The target is glycine cleavage system protein H from Streptomycetaceae: MANIPTDRRYADTGEWARWESDGSVTVGFSAPLAKAEDSRDEMLVLVLPEVGRTVRAEEEVDGWESVLRAGQYHSPVGGQVTAVNQQVSEDPGYISFDPYEVWIFKIKPSSRTDFDDLQDAAAYTAYIAEPE

The starting binder is an antibody Fv: VH: DVQLQESGPSLVKPSQTLSLTCSVTGDSITSYMWSWIRKFPGNRLEYMGYVSPRGRKFYNPSLKSRISITRDTSKNQYYLDLNSVTTEDTATYYCANGNLDYWGQGTLVTVSA VL: DIVLTQSPATLSVTPGNSVSLSCRASQSVYTSLHWYQQKSHESPRLLIKAASELASGIPSRFSGSGSGTDFTLSINSVETEDFGMYFCQQSLSNLLTFGGGTKLEIK

Co-folded model of the target and the binder:
């Protein structure tokens, strides 16, 4: 079982959100979302949101593709996108190997409530361990 | 059992466009990423780019202004176009799937006046 | 660009002996490093994926090790069909790159 950092919160869909000291929220992928199931199926495409876009909590932001699969990702909180990690769009394989150190985008949250509704590390650990 | 087969001209004149076809059998081309790779004289391999299942493209920056990778899902084929070739583009060209598990047999393309 | 440097460029071996081939990456590629064999007039053939996983149909005399920047392909008791070119390839970056190759030849 990969370690689930305790300094952030988690959406049911697998994105992590970390509340920063300046009041912004940093968003990335947890290991269950980021990891290739097959060593030949690493993430190769990740589409970042435009800076300035307003999103709602749980809104689908965009998608990712690997050699064999495609999926989506969502914003864990509502707000306005303030930064994107251009390095990760150029080389998304880093997400697969170091998901908790590789951020995707930053957001100025609309409210603290969206963040408080996310799962803490203990709840998320139990959530991903459930059969089915 | 995926199989790939390159086809196209073996000789291209400088300044023209090199155009190759990869015919894929054994699976639909919309199921995978598909790549082009070339091998120069002297055994140097160069990754050229891919097309993804959703149609997104990646091109090697050294080729970006000259390369186009496209596909025709009704024919289960994908294509390489390389514009403005020079003799330095002489190489064996391979099609392959995105993680390079399956390779075609390769086709030698000579660029010569 | 992630540069892969293979050494030696040529390795002469008597069949039955064991050899190791080196691949060094210019930056960490974690375990996203793969090994291919290419014999004369053939397409490359995957031997080892993800640094150490033996590919389907590959004899167990082949093995891979390493992570980060330093990787090794080992061939235990080289057979005559093993002679040819060996390439490492990284897939951490979307710009896939290959090493310059090691030629394995009969001594």

Residues are numbered sequentially along each chain, not by an antibody scheme. Binder residues are marked VH or VL, and all others belong to the target.

VH meets strand residues Leu44, Val45 and Glu65 and the loop bearing Val67 and Leu68. VL covers helical residues Tyr94 and Phe97 and hydrogen bonds to Glu42 and Asp91. Both chains touch Arg40. All structures and changes in binding described here come from computation, not experiment. Each mutant is compared with the baseline, the best design so far.

## Mutant 1: VH Gly98, VL Tyr30 and VL Leu92

Three mutations come together: VH glycine 98 to arginine, VL tyrosine 30 to aspartate and VL leucine 92 to isoleucine. The glycine grazes Val67, the tyrosine lies against Tyr94, Phe97 and Asp98, and the leucine contacts Gly93, Tyr94 and Phe97.

The mutant ranks far lower and is dropped. It yields no reliable model of the complex, and no single mutation can be blamed.

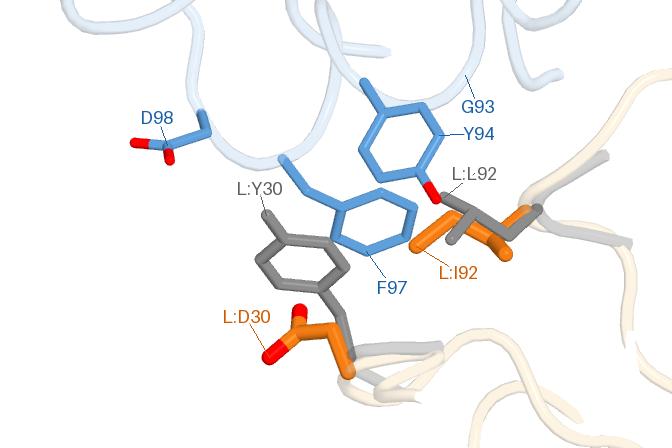
VL Tyr30 to aspartate and VL Leu92 to isoleucine are overlaid on the starting pose, with old side chains gray, new ones orange, and target Gly93, Tyr94, Phe97 and Asp98 blue. The close-ups each come from a single predicted structure, whose polar contacts are dashed; the text counts only contacts that most of the models share.

## Mutant 2: VH Pro53

Mutating VH proline 53 to isoleucine alters a CDR-H2 residue that only brushes Glu65.

This is predicted to strengthen binding and becomes the baseline. The isoleucine rests against Leu68 and Arg69, and its backbone hydrogen bonds to Glu65. Next door, VH Arg54 gains a hydrogen bond to the Gly71 backbone. The benefit probably comes from a nonpolar side chain that reaches the loop, perhaps helped by the backbone NH that proline lacks.

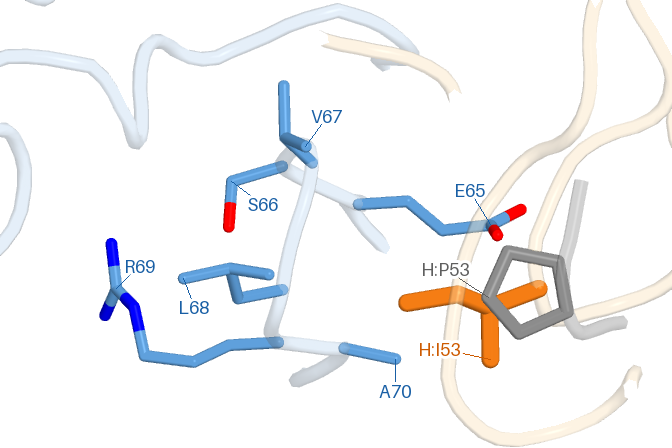
VH Pro53 to isoleucine is shown beside target Glu65 through Ala70.

## Mutant 3: VL Tyr30

VL tyrosine 30 to methionine replaces the CDR-L1 ring that contacts Tyr94, Phe97 and Asp98.

The result ranks far worse, so the baseline stands. The binder cannot be placed with confidence, which leaves the cause uncertain. Methionine may suffer from offering neither a broad ring for the aromatic residues nor a polar partner for Asp98.

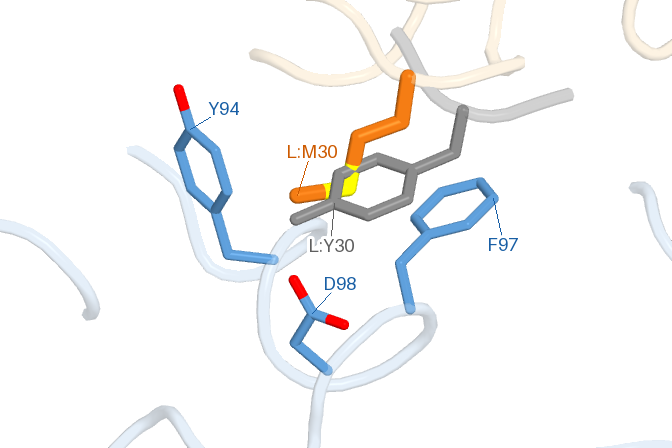
VL Tyr30 to methionine appears with target Tyr94, Phe97 and Asp98.

## Mutant 4: VL Ser32

Also in CDR-L1, VL serine 32 is mutated to glutamate. The serine hydrogen bonds to Glu42 and touches Phe97.

Binding is predicted to weaken greatly, and serine stays. The glutamate contacts Ser39 and Phe97 but brings its negative charge close to Glu42. VL Tyr30, VL Glu53 and VL Leu92 lose their respective contacts with Asp98, Ser39 and Gly93. Both repulsion and added bulk probably contribute.

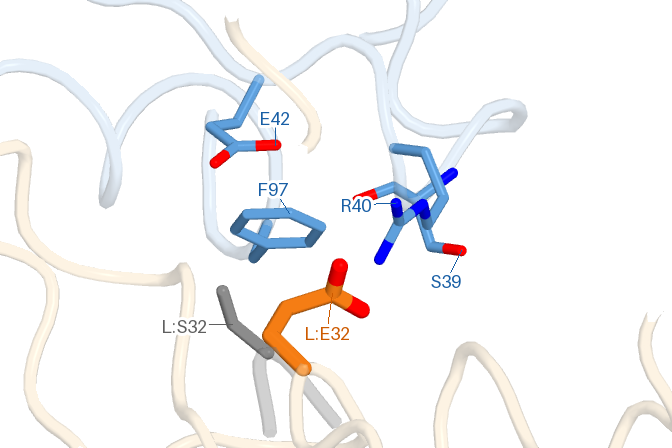
VL Ser32 to glutamate is drawn among target Ser39, Arg40, Glu42 and Phe97.

## Mutant 5: VH Ile53

VH isoleucine 53 to alanine shortens the residue that lies on Leu68 and Arg69 and bonds through its backbone to Glu65.

This mutant ranks far lower, and isoleucine is retained. Alanine hardly reaches Glu65 and the binder shifts, losing contacts from VH Met33 to Val67, VH Arg54 to Gly71 and VL His34 to Arg40. Since alanine also has a backbone NH, isoleucine's advantage seems to depend on its side chain.

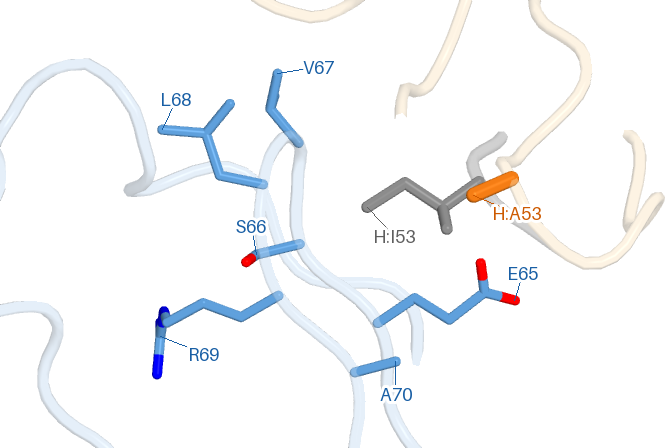
VH Ile53 to alanine is shown against target Glu65 through Ala70.

## Mutant 6: VL Ser32

VL serine 32 to arginine puts a long, positive side chain where the serine meets Glu42 and Phe97.

It ranks far worse and is set aside. Arginine forms a salt bridge with Glu42 and still touches Phe97. However, VL Tyr30 loses Asp98, and VL Asn94 trades a hydrogen bond to the Glu90 backbone for contact with Leu44. Long side chains of either charge fare badly here, which suggests a limit on size.

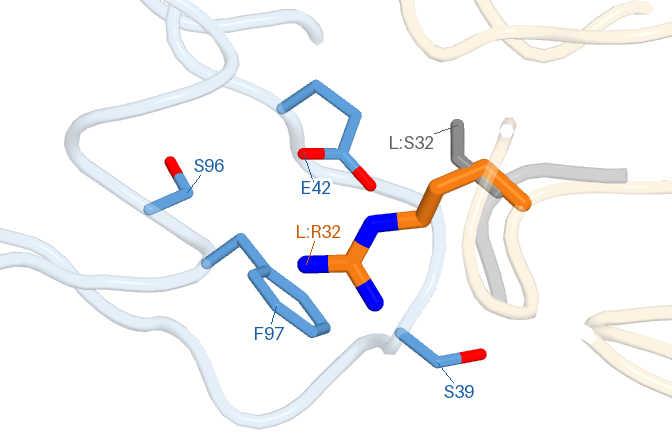
VL Ser32 to arginine appears with target Ser39, Glu42, Ser96 and Phe97.

## Mutant 7: VL Tyr30

VL tyrosine 30 to arginine exchanges the ring on Tyr94, Phe97 and Asp98 for a cation.

The mutation is predicted to weaken binding and is not kept. Arginine holds on to Phe97 and forms a salt bridge with Asp98, but leaves Tyr94. For this side chain, the charge pair may only partly repay the lost packing.

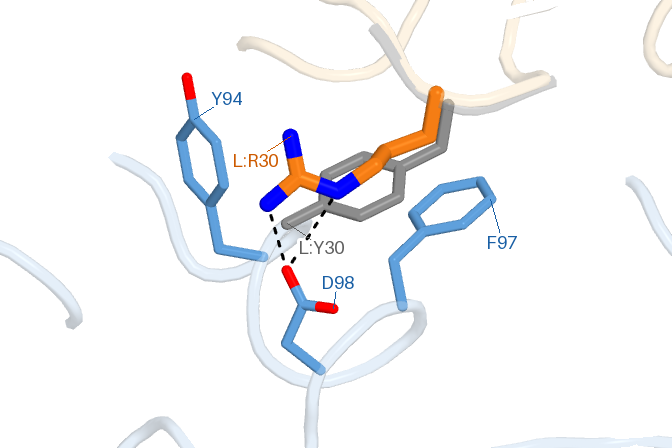
VL Tyr30 to arginine is drawn beside target Tyr94, Phe97 and Asp98.

## Mutant 8: VL His34

VL histidine 34 to phenylalanine substitutes a nonpolar ring for a polar one that touches Arg40.

The rank is about the same, and the baseline is unchanged. Phenylalanine merely skims Glu42. Hydrogen bonds from VH Asn99 to Arg40 and from VL Ser91 to Glu42 disappear, and VL Lys49 sits near the like charge of Arg40. These contacts do not explain why the mutation is tolerated.

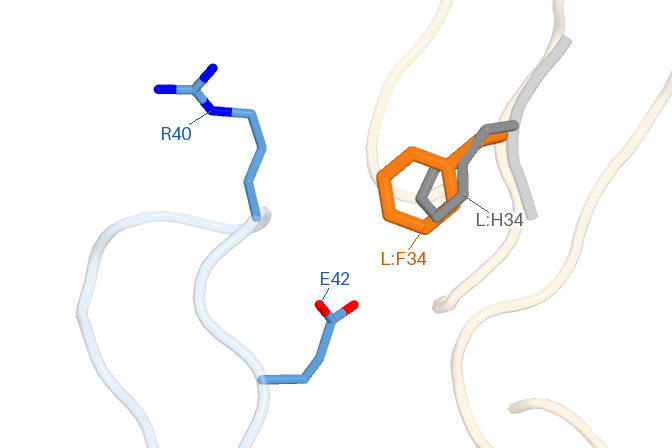
VL His34 to phenylalanine is shown with target Arg40 and Glu42.

## Mutant 9: VH Asn99

In CDR-H3, VH asparagine 99 is mutated to leucine. The asparagine contacts Arg40 and Val67, with a hydrogen bond from its backbone to Arg40.

Leucine ranks higher and joins the baseline. It loses that bond but touches both residues and Leu68 as well. VH Met33 gains a backbone-to-backbone hydrogen bond with Val67, while VH Tyr50 settles against Leu44 and VH Arg56 against Val45. A better match to the hydrophobic loop plausibly outweighs the losses, which include hydrogen bonds from VL to Ser39 and Glu90.

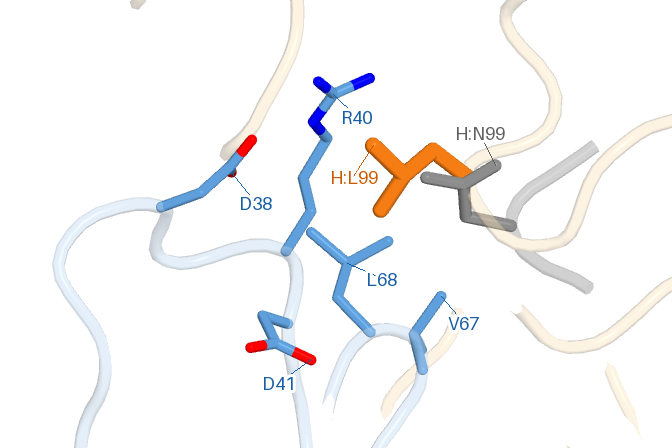
VH Asn99 to leucine appears among target Asp38, Arg40, Asp41, Val67 and Leu68.

## Mutant 10: VH Ser52

VH serine 52 to lysine replaces a small hydrogen-bonding partner of Glu65 with a long, charged one.

Predicted binding weakens sharply, and the serine remains. There is no trustworthy pose to inspect, but lysine may be too large for this position despite its complementary charge.

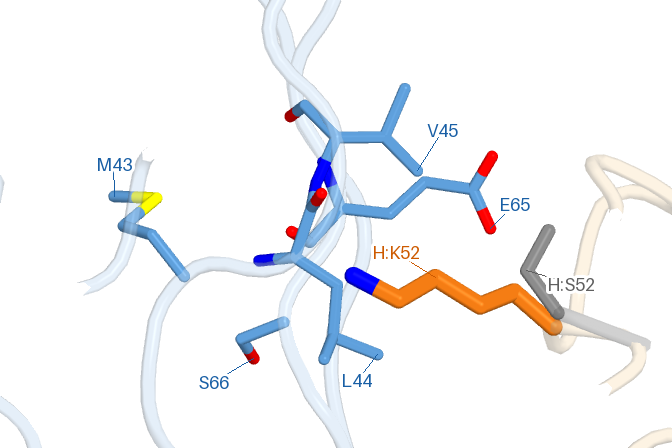
VH Ser52 to lysine is overlaid on the baseline pose near target Leu44, Val45 and Glu65.

## Mutant 11: VL Leu92

VL leucine 92 to isoleucine, now made alone, reshapes the CDR-L3 side chain on Gly93, Tyr94 and Phe97.

The two designs rank about level, so leucine stays. Isoleucine preserves the same contacts. This points to the other mutations as the likelier trouble in mutant 1, although the baseline has since changed.

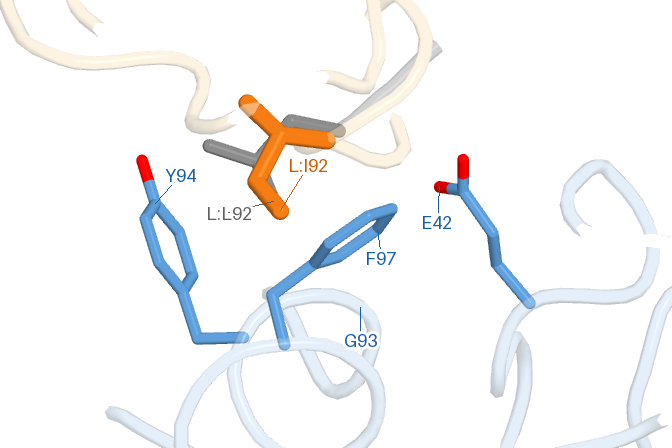
VL Leu92 to isoleucine is drawn with target Glu42, Gly93, Tyr94 and Phe97.

## Mutant 12: VL Ser32

VL serine 32 to alanine removes the hydroxyl that bonds to Glu42 from a residue that also touches Phe97.

Predicted binding hardly changes, and the mutation is not adopted. Alanine keeps only the Phe97 contact. Taken with the glutamate and arginine mutants, this implies that small size matters more than the hydrogen bond.

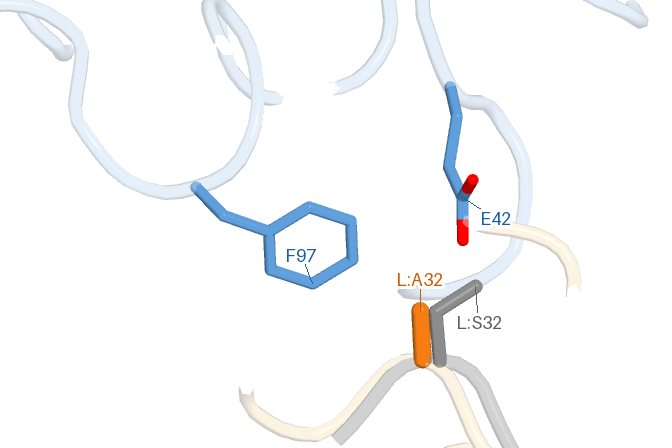
VL Ser32 to alanine is shown beside target Glu42 and Phe97.

## Mutant 13: VH Tyr32

VH tyrosine 32 to phenylalanine takes the hydroxyl off a CDR-H1 ring resting on Leu68.

The mutant ranks much as the baseline does and does not replace it. Phenylalanine still meets Leu68, so the hydroxyl appears dispensable.

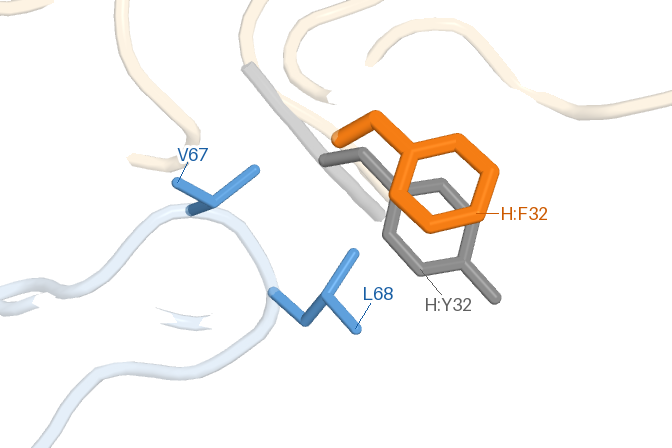
VH Tyr32 to phenylalanine appears with target Val67 and Leu68.

## Mutant 14: VH Tyr32, VH Met33 and VH Arg56

This mutant combines VH tyrosine 32 to isoleucine, VH methionine 33 to alanine and VH arginine 56 to tyrosine. In the baseline, the tyrosine touches Leu68, and the methionine touches Leu44 and Val67, bonding backbone to backbone with the latter. The arginine, originally paired with Glu65, now lies against Val45.

The combination ranks better and becomes the baseline. VH Ile32 keeps Leu68, VH Ala33 gives up Leu44 but retains its Val67 interactions, and VH Tyr56 spans Val45 and Val47. VH Ile53 adds Ala70, and hydrogen bonds return from VH Tyr50 to the Leu44 backbone and from VL Glu53 to Ser39. Wider nonpolar coverage of the strand may help, but the mutations' contributions cannot be separated.

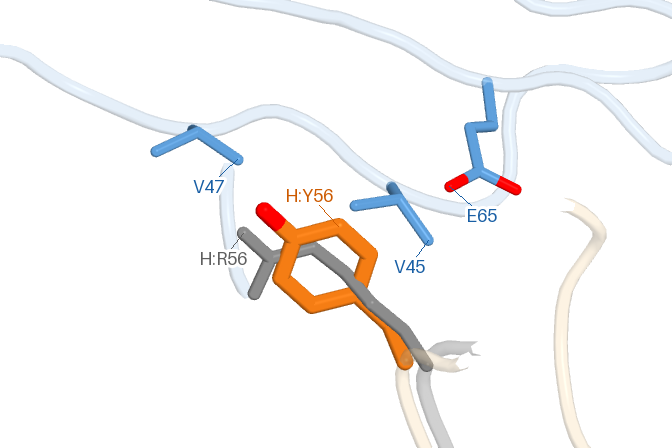
VH Arg56 to tyrosine is drawn with target Val45, Val47 and Glu65.

## Mutant 15: VL Tyr30

VL tyrosine 30 to lysine replaces a ring that contacts Tyr94, Phe97 and Asp98 and now also hydrogen bonds to Asp98.

The rank is essentially unchanged, and tyrosine is retained. Lysine touches Phe97 and forms a salt bridge with Asp98, which may compensate for the ring. Arginine makes the same contacts on an earlier baseline yet ranks lower, a difference the contacts leave unexplained.

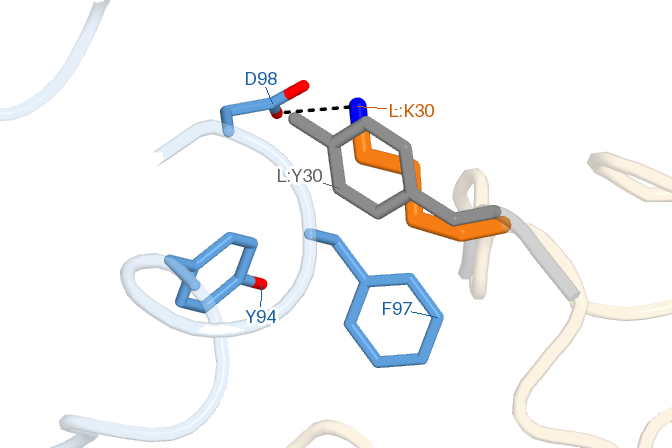
VL Tyr30 to lysine is shown beside target Tyr94, Phe97 and Asp98.

## The resulting design

The best design is mutant 14, which carries VH Ile32, VH Ala33, VH Ile53, VH Tyr56 and VH Leu99 with the original VL. It ranks far higher than the starting binder.

Its sequence is: VH: DVQLQESGPSLVKPSQTLSLTCSVTGDSITSIAWSWIRKFPGNRLEYMGYVSIRGYKFYNPSLKSRISITRDTSKNQYYLDLNSVTTEDTATYYCANGLLDYWGQGTLVTVSA VL: DIVLTQSPATLSVTPGNSVSLSCRASQSVYTSLHWYQQKSHESPRLLIKAASELASGIPSRFSGSGSGTDFTLSINSVETEDFGMYFCQQSLSNLLTFGGGTKLEIK

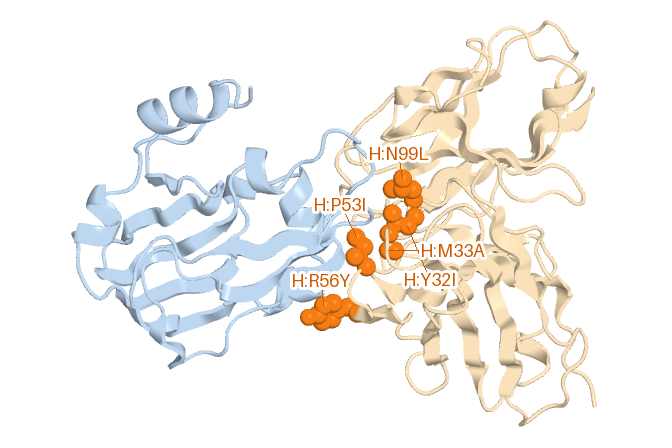
The whole final complex has the target in pale blue, the binder in pale orange, and side chains that differ from the start as orange spheres.

In VH, the predictions favor substantial nonpolar side chains against the Val67 to Ala70 segment, most clearly VH Ile53 and VH Leu99. VH Ile32, VH Ala33 and VH Tyr56 are favored as a set, covering Leu68, Val67, Val45 and Val47. Alongside this packing, VH Tyr50 and VH Arg54 hydrogen bond to the target backbone, and the small VH Ser52 to Glu65.

In VL, they favor preserving the contacts around Phe97: tyrosine or lysine at VL 30 to engage Asp98, serine or alanine at VL 32, and leucine or isoleucine at VL 92. They argue against methionine or arginine at VL 30, trimming VH 53 to alanine, and placing long charged side chains at VL 32 or VH 52, even where the target offers an opposite charge.